Engineer: The target is the competence protein ComFB from Bacillota: MVVNYMEEIVENYLNNVLKTDKTYADTCKCSSCMDDMMAKALNNLKPYYITTKKGEIFAEYSSLETQHQAEVITEVIKAIEFVTKNKKHQ

The starting design is a 123-residue nanobody: QVQLVETGGGLVQAGGSLRLSCVASGGLSSVVLAGWFRQAPGKERDFVAGIVIRGGYTYYQDSVKGRFTISRDNAKNTVYLQMNSLKPEDTAVYYCKALDNVDTERGRYEDVWGRGTLVTVSS

How does it sit?

Analyst: Mostly against target helices and a neighbouring loop. Every structure and outcome here is a computational prediction, with no assay behind it. Numbering runs sequentially along each chain, without an antibody scheme.

In the binder's CDR2, R54, G55 and Y57 meet the target's N16, V17, D21 and T23, while V52 and Y59 rest on Q69, I73 and I77. CDR1's V32 and L33 cover target T74 and I77, CDR3 reaches K78 and K85, and framework residues F47 and D62 touch A70 and T66.

Engineer: What happens with L33P and G55S?

Analyst: The variant ranks far lower than the parent sequence, the best design so far. L33 packs on target T74 and I77 in the parent, and G55's backbone hydrogen-bonds to T23. The variant has no reliable pose, so neither replacement can be singled out.

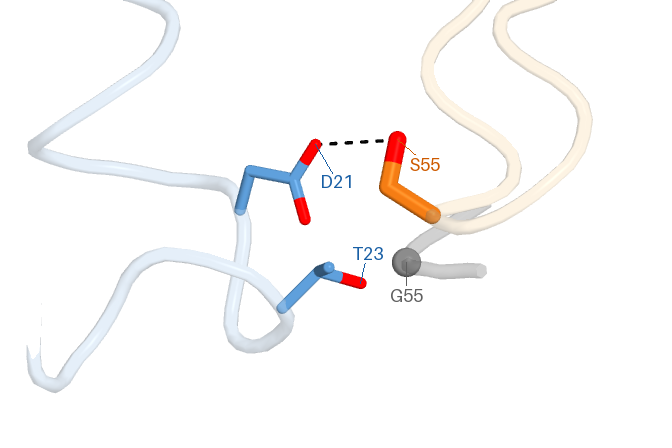
G55S near target D21 and T23, with the old side chain gray, the new one orange and target residues blue. Only one of the repeated predictions is pictured each time, with dashes for its possible hydrogen bonds; the text follows the consensus of the predictions, so the two can differ.

Engineer: And Y59F with Y109S?

Analyst: It is a poorer predicted binder. F59 keeps the tyrosine's packing on target Q69 and I73, but in CDR3 the small S109 hardly reaches K78, where Y109 rests. That lost packing may be the cost, though the replacements come together.

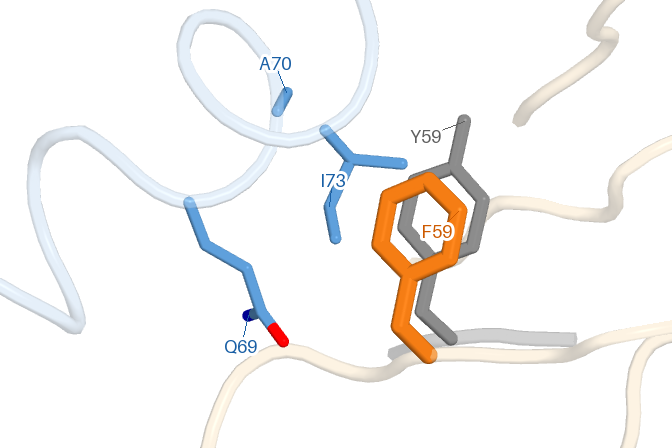
Y59F beside target Q69, A70 and I73.

Engineer: What about R54H and Y59L?

Analyst: That pair is far inferior by the score. It alters the residues lying against target T23, Q69 and I73, and no dependable pose emerges to show which change matters.

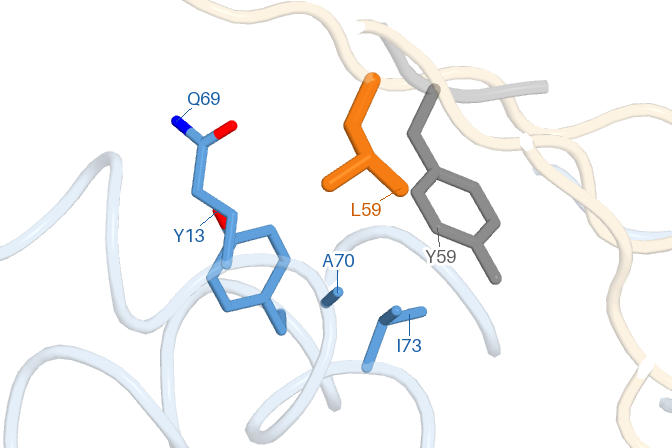
Y59L among target Y13, Q69, A70 and I73.

Engineer: How does Y57L do alone?

Analyst: It ranks lower. Leucine still packs on target V17 and D21, but the tyrosine's contact with N16 goes, along with its hydrogen bonds to N16 and D21. Binder V52 also leaves I77. In this setting, nothing appears to compensate.

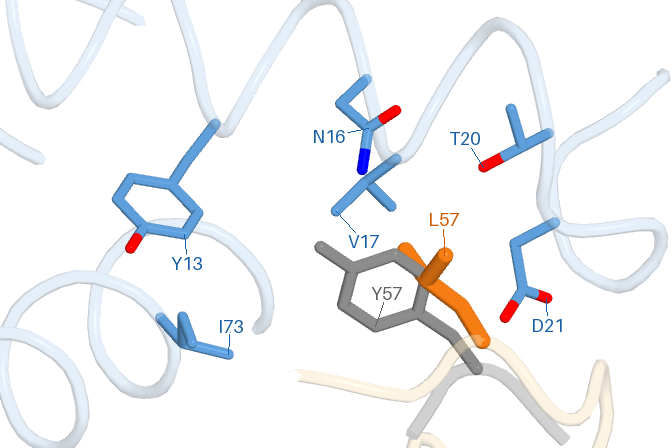
Y57L with target N16, V17, T20 and D21.

Engineer: Suppose G55P comes with G107R.

Analyst: The result is a much poorer predicted binder, with no trustworthy pose. G107 in CDR3 has no steady target contact in the parent. Proline restricts the backbone and might disturb G55's bond to target T23, but its effect isn't isolated.

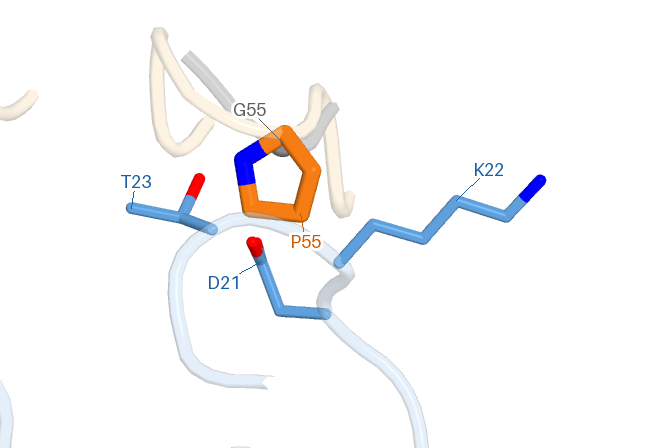
G55P overlaid on the parent's pose near target D21, K22 and T23.

Engineer: What does V52I do?

Analyst: It ranks higher and becomes the parent sequence. Valine touches only target I77, whereas isoleucine also reaches V17, D21 and Y24. The extra methyl group seems to fill space between the helices and the loop, burying more nonpolar surface.

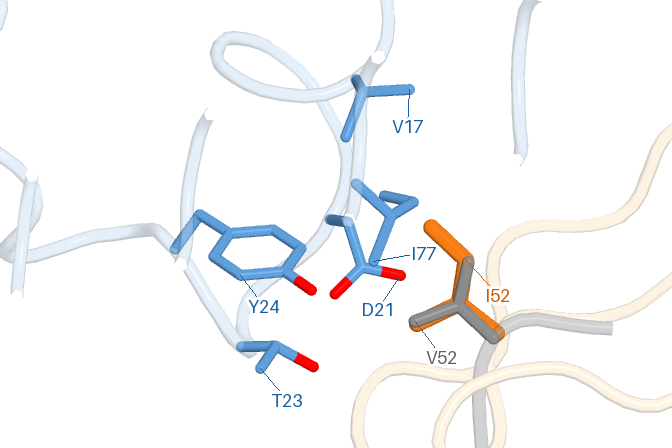
V52I among target V17, D21, Y24 and I77.

Engineer: How about R54K and G107S?

Analyst: The variant ranks about level, so the parent sequence stays. Lysine, also long and positive, lies against target T23 as arginine does. S107, like the glycine, only grazes K85. Binder D62 loses its packing on T66 at no evident cost.

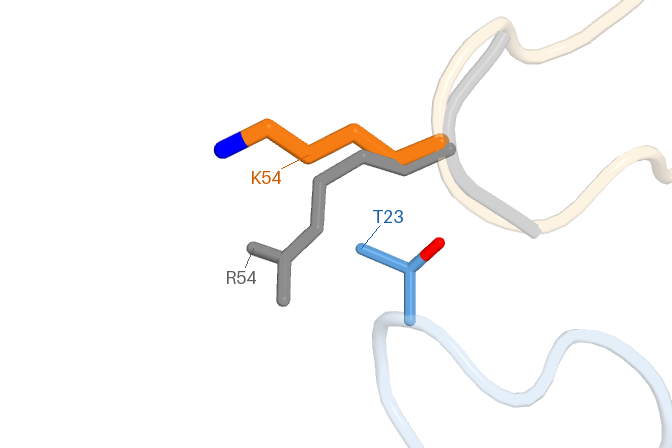
R54K beside target T23.

Engineer: And L33I with Y109R?

Analyst: It ranks far lower. In the parent, L33 covers target T74 and I77, while Y109 packs on K78 and now hydrogen-bonds to E81. Altered branching or a positive charge beside K78 could interfere, but without a credible pose that is speculation.

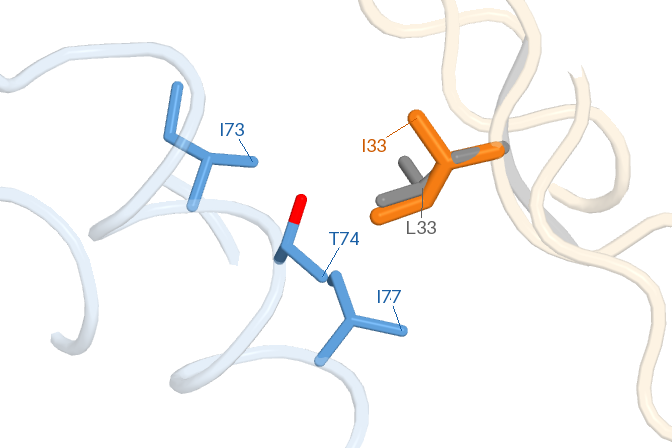
L33I overlaid on the parent's pose near target I73, T74 and I77.

Engineer: What comes of R54N and G55Y?

Analyst: They make a far poorer predicted binder, for which no pose is reliable. Both positions meet target T23. A bulky ring may not fit where glycine brings the backbone close, although shortening R54 could also contribute.

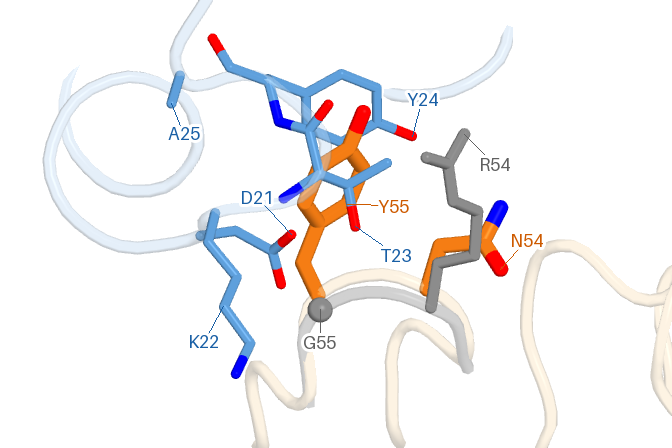
G55Y and R54N overlaid on the parent's pose along target D21 to A25.

Engineer: What if Y57L and Y59F are combined?

Analyst: The variant is superior by the score, and both replacements carry forward. L57 gives up target N16 but keeps V17 and D21, this time including the backbone hydrogen bond. F59 holds I73 and trades Q69 for Y13 and V17, a hydrophobic patch that plausibly suits a ring without a hydroxyl.

The surroundings shift too. Binder L33 moves from I77 to I73, F37 gains A70, F47 gains Q69, and D62 leaves T66. Both replacements appear in earlier variants that rank lower, so their value probably depends on each other or on I52.

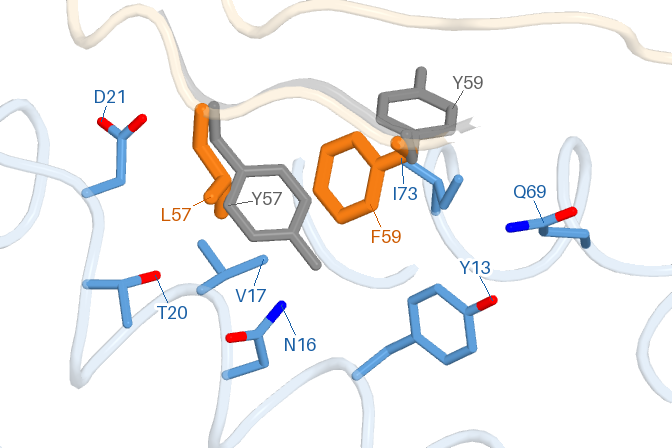
Y57L and Y59F with target Y13, N16, V17, D21, Q69 and I73.

Engineer: How do L33N and F59S fare?

Analyst: They rank far lower. L33's packing on target I73 and T74 and F59's on Y13, V17 and I73 give way to an uncertain pose. Putting two polar side chains against this largely nonpolar surface is a likely cause.

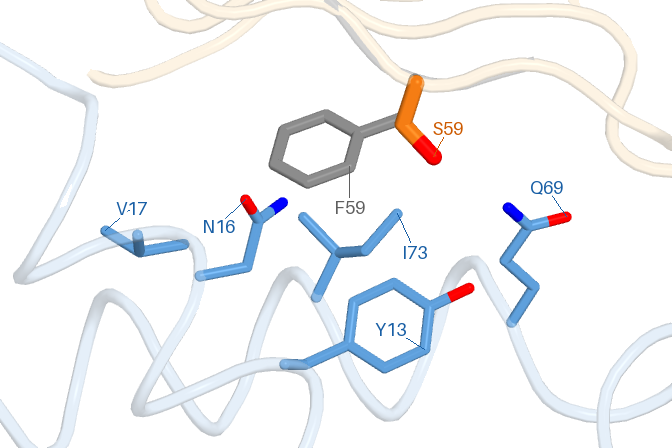
F59S overlaid on the parent's pose near target Y13, V17 and I73.

Engineer: And L57T with N101R?

Analyst: This is a better predicted binder and the new parent sequence. Threonine drops leucine's contact with target V17, but keeps the packing and backbone bond at D21 and adds hydrogen bonds to T20 and D21. In CDR3, N101 scarcely touches E81, whereas the longer, positive R101 forms a salt bridge with it. Either or both could account for the gain.

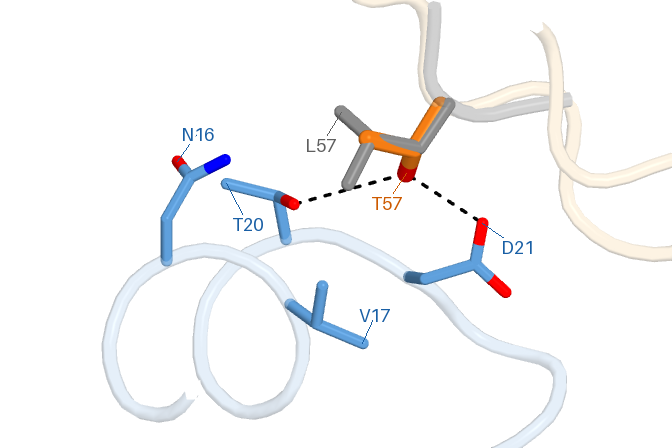
L57T near target N16, V17, T20 and D21.

Engineer: What about T57Y and Y109F?

Analyst: The variant is far inferior by the score. Y57 packs on target N16, V17, T20 and D21, but of threonine's hydrogen bonds only the backbone one survives. F109 still touches K78 and E81, yet has no hydroxyl to bond with E81. Binder L33 and F47 lose I73, and F59 swaps Y13 for Q69. The broader packing at 57 apparently cannot offset these losses.

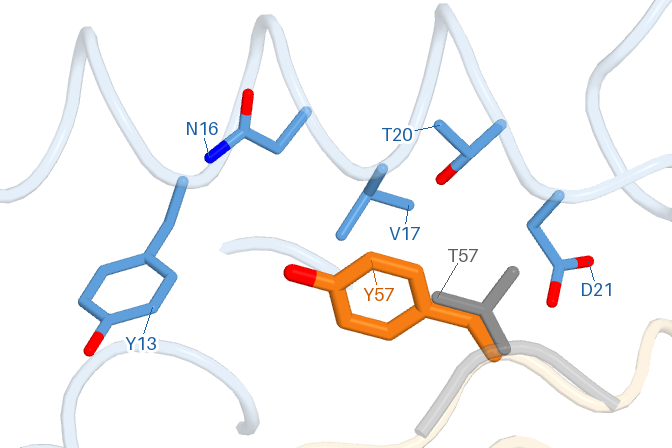
T57Y with target N16, V17, T20 and D21.

Engineer: And if T57Y is paired with E105R?

Analyst: It ranks far lower too. In CDR3, R105 keeps glutamate's backbone bond to target K85, though it puts like charges close together. Y57 packs on V17 and D21 without threonine's side-chain bonds, and binder L33 and F47 again lose I73. The repeated pattern points toward T57Y without isolating it.

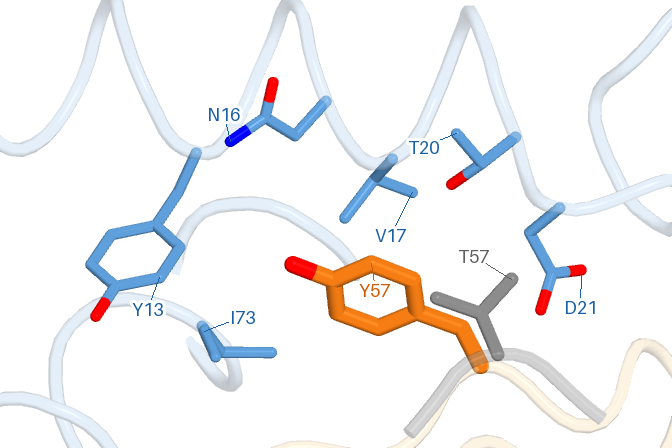
T57Y near target V17, T20, D21 and I73.

Engineer: What does F59V do alone?

Analyst: It is a poorer predicted binder. Valine touches target Y13 and I73 but misses V17. Binder F47 also loses I73, and T57 loses its bond to T20. Phenylalanine's reach seems to support its neighbours as well.

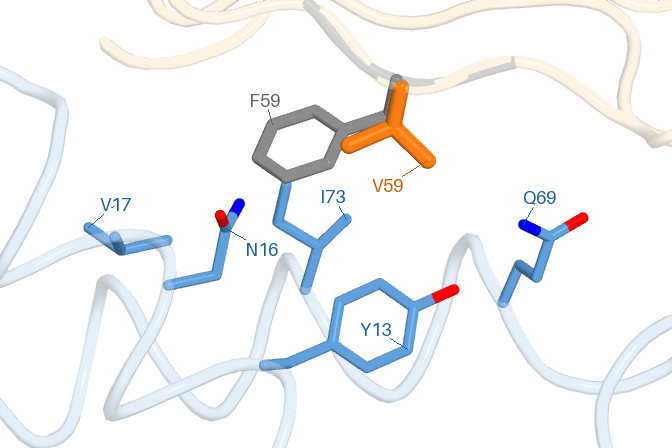
F59V among target Y13, V17 and I73.

Engineer: How about F59Y with R101Y?

Analyst: That variant is far inferior by the score. Y59 keeps target Y13 and I73 but loses V17. Y101 exchanges the E81 salt bridge for packing and a hydrogen bond with K85. Three other contacts disappear: binder F47 with I73, T57's bond to T20, and Y109's bond to E81. Both replacements may share the cost.

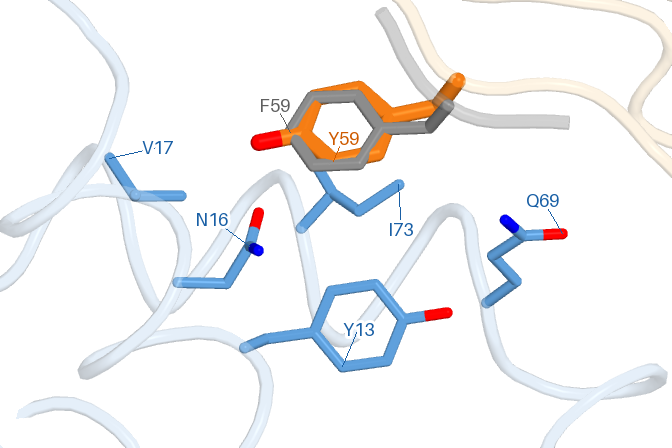
F59Y among target Y13, V17 and I73.

Engineer: And G55I with E105R?

Analyst: It ranks far lower and yields no dependable pose. The parent uses the backbone at both positions, bonding to target T23 and K85. Branched isoleucine might crowd the T23 loop, but E105R could matter too.

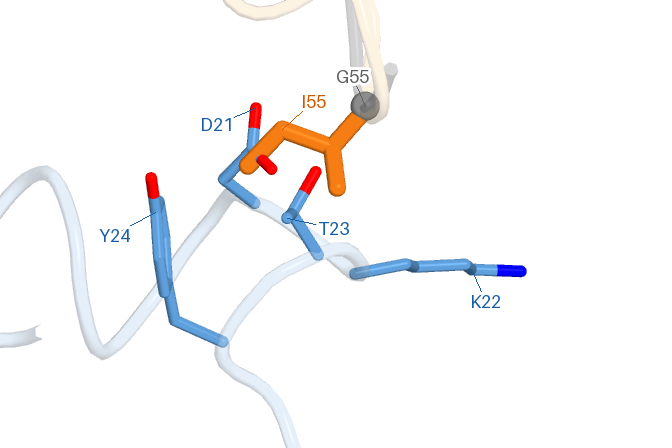
G55I overlaid on the parent's pose near target D21 to Y24.

Engineer: Which design comes out best overall?

Analyst: The one carrying V52I, Y57T, Y59F and N101R. It is a far better predicted binder than the start, and its interface is modelled with confidence.

Its sequence is: QVQLVETGGGLVQAGGSLRLSCVASGGLSSVVLAGWFRQAPGKERDFVAGIIIRGGTTFYQDSVKGRFTISRDNAKNTVYLQMNSLKPEDTAVYYCKALDRVDTERGRYEDVWGRGTLVTVSS

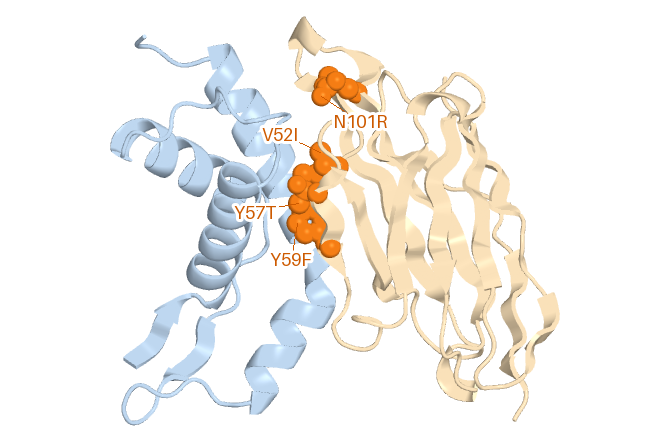
The final complex, with the target pale blue, the binder pale orange and side chains that differ from the start as orange spheres.

Engineer: So what does this target want from a binder?

Analyst: The predictions favor a hydrophobic centre with polar contacts around it. Binder I52 spans target V17, Y24 and I77, while F59 covers Y13, V17 and I73. These two have the most direct support, since valine ranks lower at each. L33, F37, F47 and L99 extend the packing over A70, I73, T74 and K78.

At the edges, they favor a small hydroxyl side chain at binder 57 for target T20 and D21, arginine at 101 for E81, and tyrosine at 109 for K78 and E81. Arginine or lysine appears acceptable at 54, and the backbones of 104 and 105 hold K85.

They disfavor shrinking F59 or restoring tyrosine at 57 once threonine is there. Replacing G55, L33, Y109 or E105 also looks risky, as every such variant ranks lower, though always with a second replacement present.